# A nanobody against an archaeal DUF4258 protein

The surface this nanobody covers on an archaeal DUF4258 domain-containing protein combines strands bearing hydrophobic side chains, a helical stretch rich in arginine, and several loops. All structures and outcomes described here are computed, and none has been measured.

Target: MLIDKIKEQILLNNYIITFHAHRRMDERGISTEDLVNLILDGSIIEDYPDSRPCPSALIAGRAGWRYCHAVVALCENHLRIITVYWPEDGEWKDNMTRRMN

Starting nanobody: EVQLVESGGGVVQPGRSLRLSCAASGFTISDYAMHWVRQAPGKGLEWIGNILSDGFAFYNPSLKSLVTISRDDSTNTLYLQMNSLRAEDTAIYYCARDKSDGIGPPGGFDSWGKGTLVTVSS

Modelled complex:
Amino acid sequence: MLIDKIKEQILLNNYIITFHAHRRMDERGISTEDLVNLILDGSIIEDYPDSRPCPSALIAGRAGWRYCHAVVALCENHLRIITVYWPEDGEWKDNMTRRMN
Amino acid sequence: EVQLVESGGGVVQPGRSLRLSCAASGFTISDYAMHWVRQAPGKGLEWIGNILSDGFAFYNPSLKSLVTISRDDSTNTLYLQMNSLRAEDTAIYYCARDKSDGIGPPGGFDSWGKGTLVTVSS
């Protein structure tokens, strides 16, 4: 999955925030603007080509001063925002590398 | 009381397909991320994949194209479809409930089933 294609969908406003992702954003105080910014400045740190119903990727980028993670999927010629969360140091090294354990 | 009961295991020939079921009670299965994990004889736990509350499923890359996870909310049941089975797929298969929203390794689960044994024998 190419990060430039994901960013293009964001810039075209061709994305849907799932109900699950909306709940997570509300719980964590992450605005739609924060989400857009994290993706536009972000990079793919894990790729899930076999996810269903469509292929997906984990994006890490900045929402303000903090790194934020979003799982996104390219589905039916649009982008879906599946979940959004703040990475925890216990699970992620430098907010980018999944820890083994 | 939260319970997870796996079924559908047994002895199958290599190359065949098998569908496992995980019947959930005491909670609504669509409110949680649900996982399948297996343990081959003498080996550690291997994560197979999950399905999130919104229906997206994620898979261990080593098992891609061989497995499919699905959920039936009307029967509160999780499924694992396995295709083209090989002897190395012999294991006890467990379903597990995630206590968080992670695309998760083992150890983040708050409930487990007792498992169902799948034996692939030529």

Residues are numbered sequentially along each chain, without an antibody numbering scheme. Each candidate makes substitutions in the working design, the best nanobody so far, and is ranked against it.

## The CDR2 and CDR3 footprint

F56D/D101E is evaluated for its effect on binding, and the prediction is unfavorable. In CDR2, F56 lies against target R52, P53, C54, A73, R80 and I82. In CDR3, D101 hydrogen-bonds to target H20 and T83 and forms a salt bridge with R24. Trading the ring for a charge and lengthening the acid could each do harm, but the candidate cannot be placed reliably on the target.

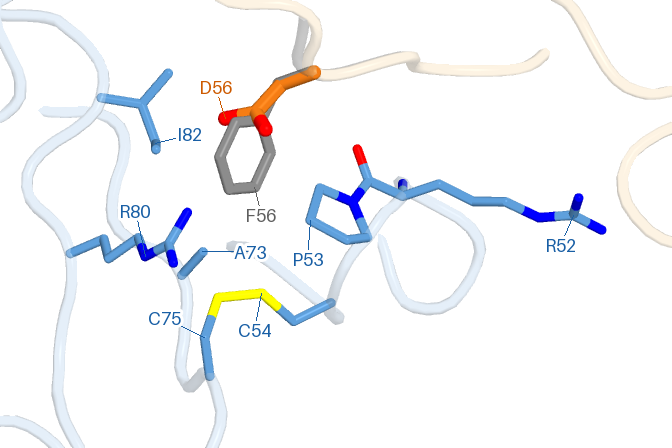
F56D overlaid on the earlier pose near target R52, P53, A73 and I82, with the old side chain gray, the new one orange and target residues blue. Only one of the repeated predictions is pictured each time, with dashes for its possible hydrogen bonds; the text counts only contacts that most of the models share.

Once I103E is introduced, the predicted interaction weakens. I103 of CDR3 rests on target Y48 while its backbone hydrogen-bonds to target R98. No dependable binding geometry emerges, though a carboxylate is plausibly a poor substitute for hydrocarbon against the tyrosine ring.

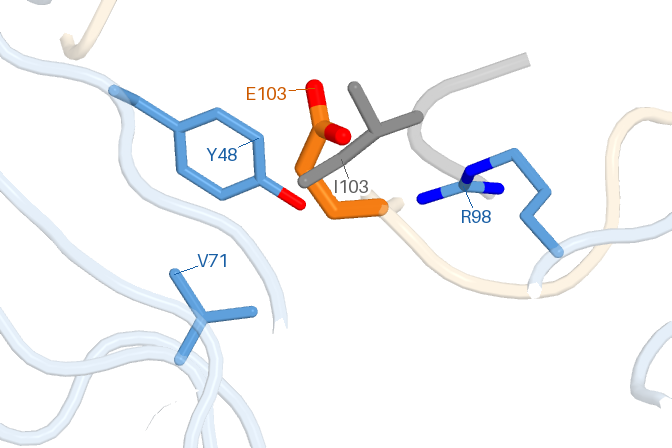
I103E beside target Y48, V71 and R98.

When F56I/F58Y is introduced, the modelled complex is weaker. F58, also in CDR2, contacts target Y48, S51, S56 and V71. The candidate adds a hydroxyl there while removing the ring at binder position 56. Its placement is uncertain, and the effects cannot be separated here.

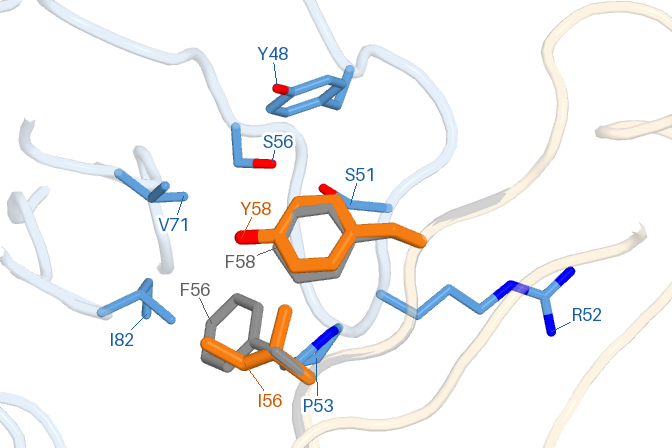
F56I/F58Y overlaid on the earlier pose, with target Y48, R52, V71 and I82.

For S53D/Y59K, the computed call is unfavorable. Within CDR2, S53 hydrogen-bonds to target H20, and Y59 only brushes target D50 and R52. Both neutral side chains become charged, and without a trustworthy model neither can be singled out.

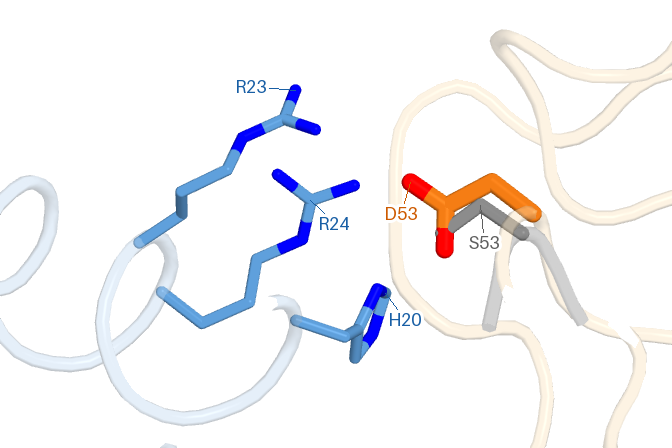
S53D near target H20, R23 and R24.

With F56I alone, the interaction is expected to weaken. The new contacts are unresolved, but isoleucine is still hydrophobic, so that property appears insufficient. The patch around target P53, A73 and I82 probably suits the reach and flat face of phenylalanine.

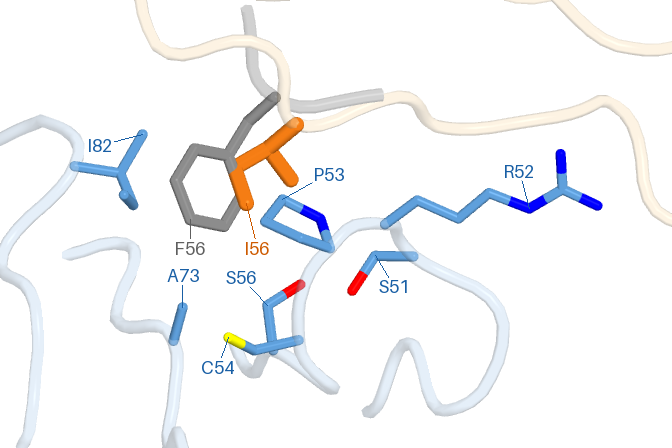
F56I among target R52, P53, C54, A73 and I82.

A57V/D101G gives a weaker predicted complex. A57 of CDR2 forms a main-chain hydrogen bond with the backbone of target R52, which a branched valine might disturb. Glycine removes the carboxylate that engages target H20, R24 and T83. The modelling settles on no arrangement that would distinguish these explanations.

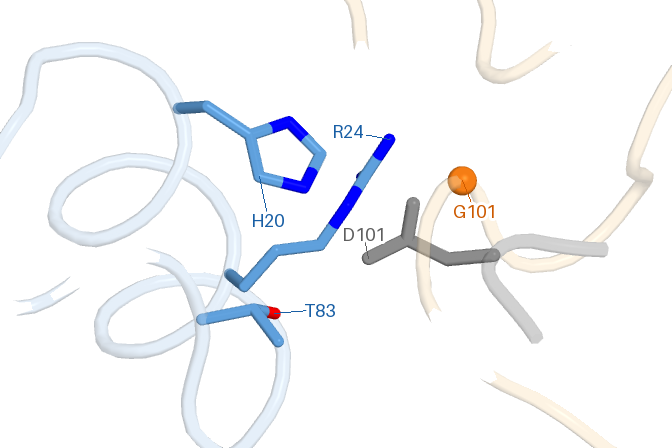
D101G with target H20, R24 and T83.

The predicted effect of F56L/P105R on binding is unfavorable. Leucine replaces the ring lying against target P53 and I82, while CDR3 gains a positive charge where P105 grazes target R98. Poorer fit and charge repulsion are both possible, although the candidate's position remains in doubt.

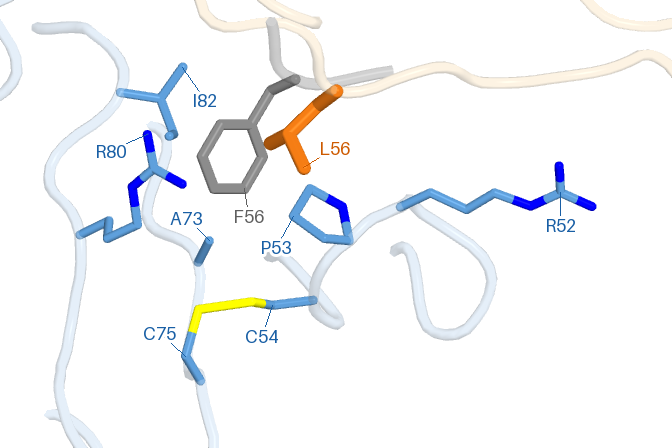
F56L among target P53, C54, A73, R80 and I82.

Once F58Y/Y59S is introduced, the computed interaction weakens. A hydroxyl joins the ring that meets target Y48 and V71, and serine replaces the tyrosine skirting target D50 and R52. No reliable complex results. Burying the hydroxyl may be costly, but F58Y is not tested alone.

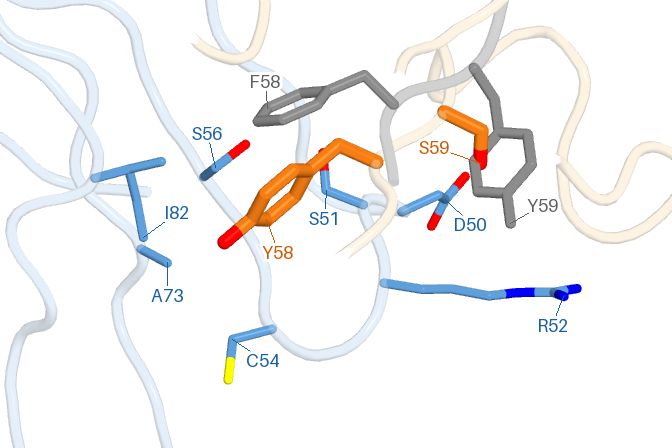
F58Y/Y59S near target D50, S51, R52 and S56.

With F56I/A57E, the complex is predicted to be weaker. Its geometry is unclear, and losing the F56 ring is already unfavorable by itself. The result therefore says little about placing glutamate where the binder backbone pairs with target R52. The starting nanobody remains the working design.

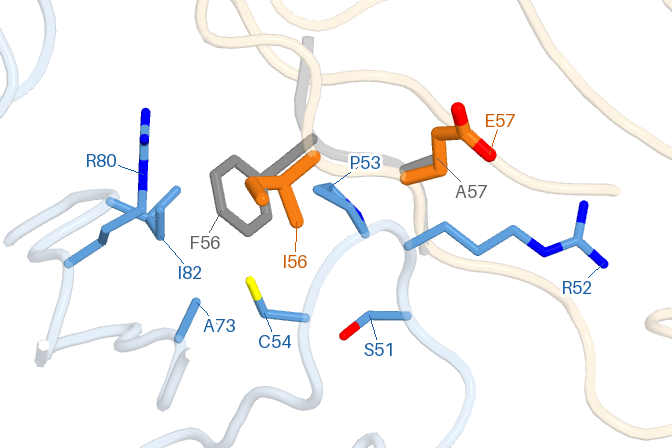
F56I/A57E beside target S51, R52, P53 and I82.

## Around the target's helical stretch

D54E/P105L is evaluated, and the predicted effect on binding is favorable. In CDR2, D54 lies against target H20, whereas the longer E54 reaches target T18. Binder L105, like the proline before it, only skims target R98. The added reach may help, but neither substitution is isolated. Both enter the working design.

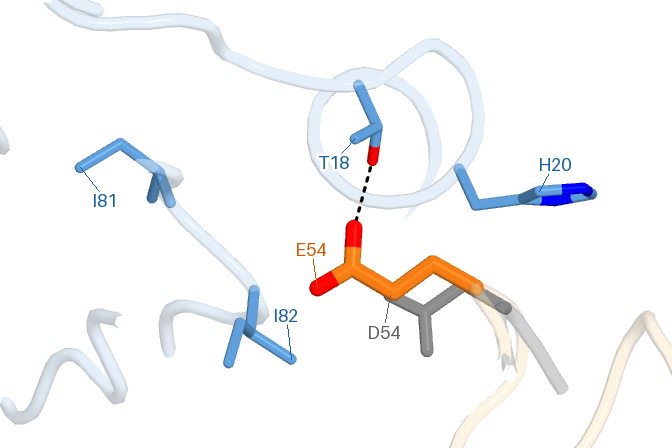
D54E with target T18, H20, I81 and I82.

Once E54F/S100E is introduced, the modelled interaction weakens sharply. A bulky ring replaces the glutamate beside target T18, and an acid replaces CDR3 residue S100, whose backbone hydrogen-bonds to target R28. The candidate has no credible placement, leaving the cause open.

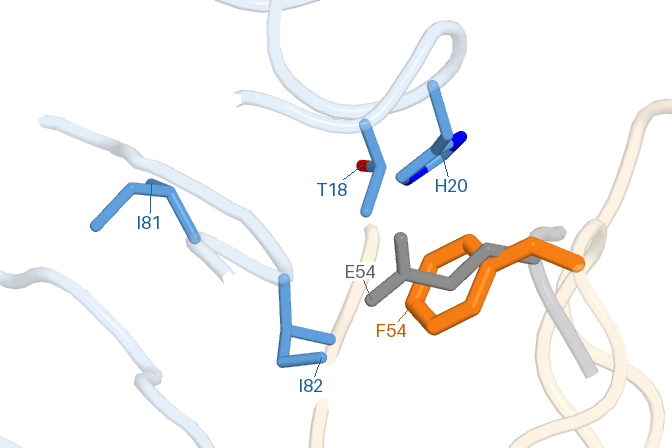
E54F near target T18, H20, I81 and I82.

When S53G is introduced, the predicted complex is much tighter. Serine sits against target H20, which glycine hardly meets. Elsewhere, binder L52 gains contact with target T83, and binder K99 with target R24 despite their like charges, while binder F56 loses target R52 and C54. Removing the side chain may let the loops settle more comfortably around H20. G53 is carried forward.

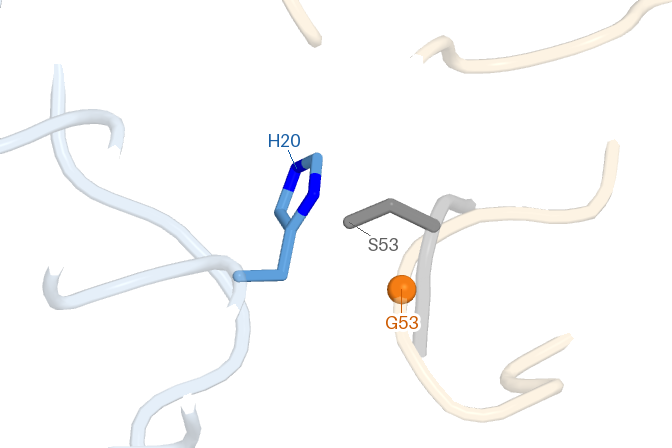
S53G beside target H20.

For Y32R, the computed call is strongly unfavorable. This CDR1 position has only glancing contact with target R24, before and after. Binder F58 loses target S56 and binder K99 leaves R24, although binder F56 regains target R52 and binder S100 gains a hydrogen bond to target R28. Extra positive charge near these arginines may shift the interface, but the local contacts do not explain so large a drop.

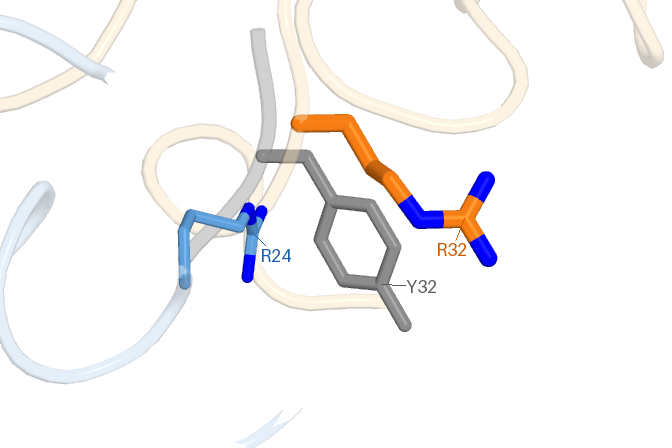
Y32R beside target R24.

## The strand surface and its borders

Once F58W/P106L is introduced, the predicted interaction strengthens. Tryptophan keeps the phenylalanine's contacts with target Y48, S51, V71 and I82, and turns simple contact with target S56 into a hydrogen bond. Binder F56 recovers target R52 and C54, while binder L52 loses target I82 and T83. Position 106 in CDR3 has no persistent target contact in either form. The indole, a broad ring with a hydrogen-bond donor, is thus the likelier contributor, though an effect of L106 on loop shape cannot be excluded. Both substitutions join the working design.

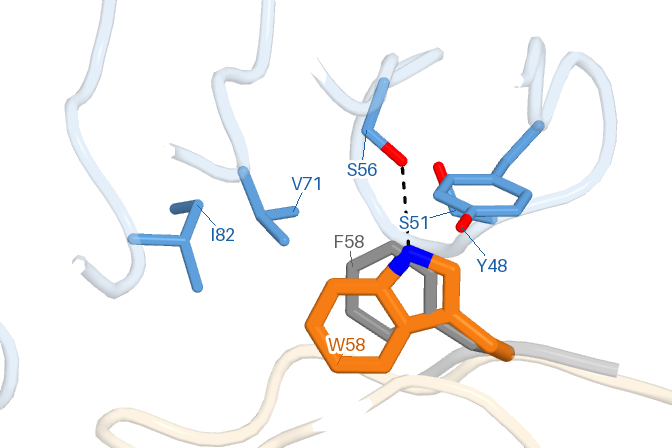
F58W among target Y48, S51, S56, V71 and I82.

With D101E alone, the modelled complex is much weaker. Glutamate retains the hydrogen bonds to target H20 and T83 and the salt bridges to R24 and R28, losing only the close fit against T83. That hardly accounts for the size of the effect. The extra methylene may impose strain in a site suited to aspartate.

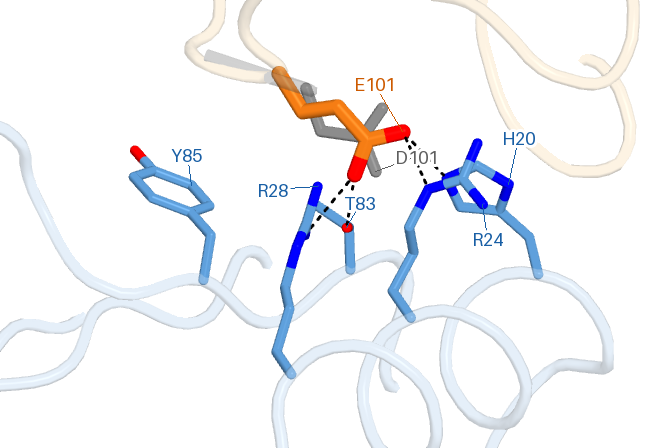
D101E with target H20, R24, R28, T83 and Y85.

The predicted effect of G53Y/I103M is strongly unfavorable. A large ring replaces the glycine next to target H20, and flexible methionine replaces the isoleucine on target Y48. Crowding near H20 would agree with the advantage of glycine over serine, but the binding geometry is undetermined and methionine may also contribute.

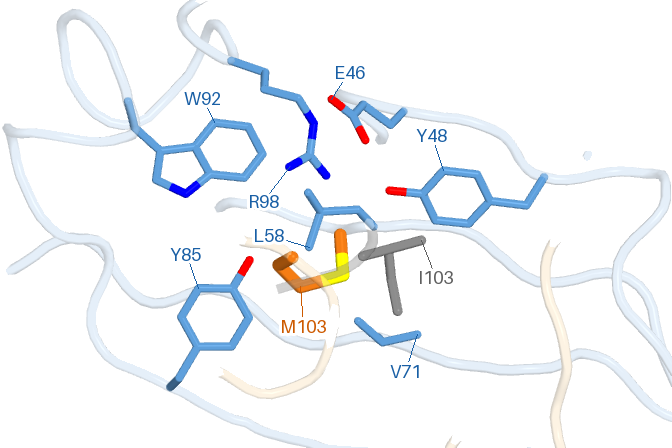
I103M near target Y48, V71, Y85, W92 and R98.

Once G53S/I103L is introduced, the computed interaction weakens greatly. Serine presses against target H20 and hydrogen-bonds to it, while binder E54 exchanges its bond to the H20 backbone for one to the backbone of target F19. Leucine contacts target Y48 and V71 but lacks the backbone bond to target R98, and binder W58 loses V71. Either substitution could be costly, and neither is kept. A new hydrogen bond evidently need not improve a design when its neighbors rearrange.

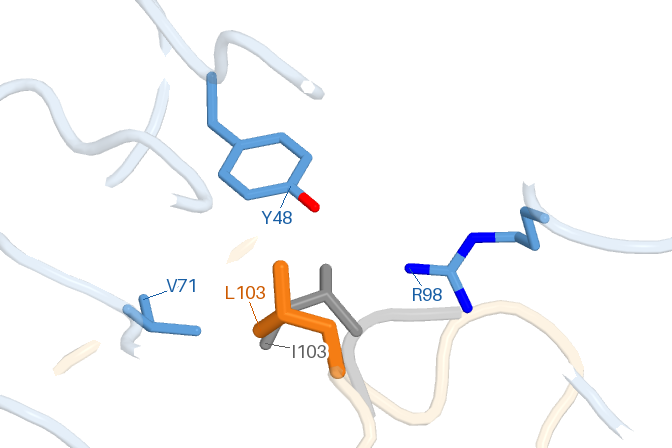
I103L beside target Y48, V71 and R98.

## The interface as a whole

The best design overall carries S53G/D54E/F58W/P105L/P106L. It ranks far above the start in predicted binding, and its interface is modelled with confidence.

Final nanobody: EVQLVESGGGVVQPGRSLRLSCAASGFTISDYAMHWVRQAPGKGLEWIGNILGEGFAWYNPSLKSLVTISRDDSTNTLYLQMNSLRAEDTAIYYCARDKSDGIGLLGGFDSWGKGTLVTVSS

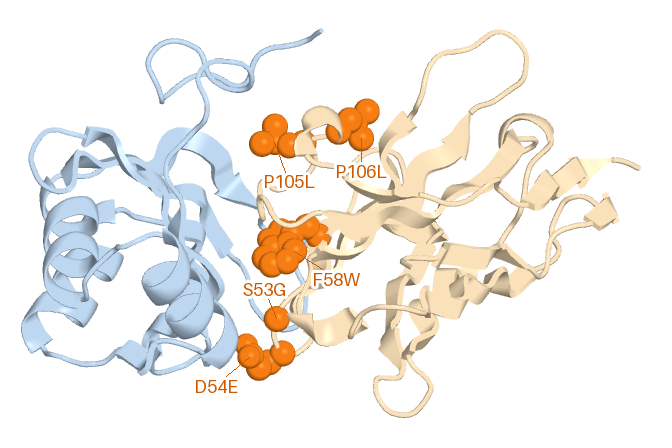
The final complex, with the target pale blue, the binder pale orange and side chains that differ from the start as orange spheres.

The predictions favor aromatic CDR2 residues over the target's strands and adjoining loop: phenylalanine at binder position 56 against target P53, A73 and I82, and probably tryptophan at 58, which covers target Y48 and V71 and bonds to S56. Between them, binder A57 pairs with the backbone of target R52. Binder I103 supplies a hydrophobic contact to target Y48 and a backbone bond to R98.

Toward the helical stretch, they favor glycine at binder position 53 and the short acid aspartate at 101, which engages target H20, R24, R28 and T83. Binder E54 bonds to the H20 backbone, though its benefit is seen only together with L105. Salt bridges from binder D31 to target R23 and from framework K64 to target D50 complete the modelled interface.

The single substitutions argue against isoleucine at binder position 56, a longer acid at 101, glutamate at 103, arginine at 32, and even a side chain as small as serine at 53.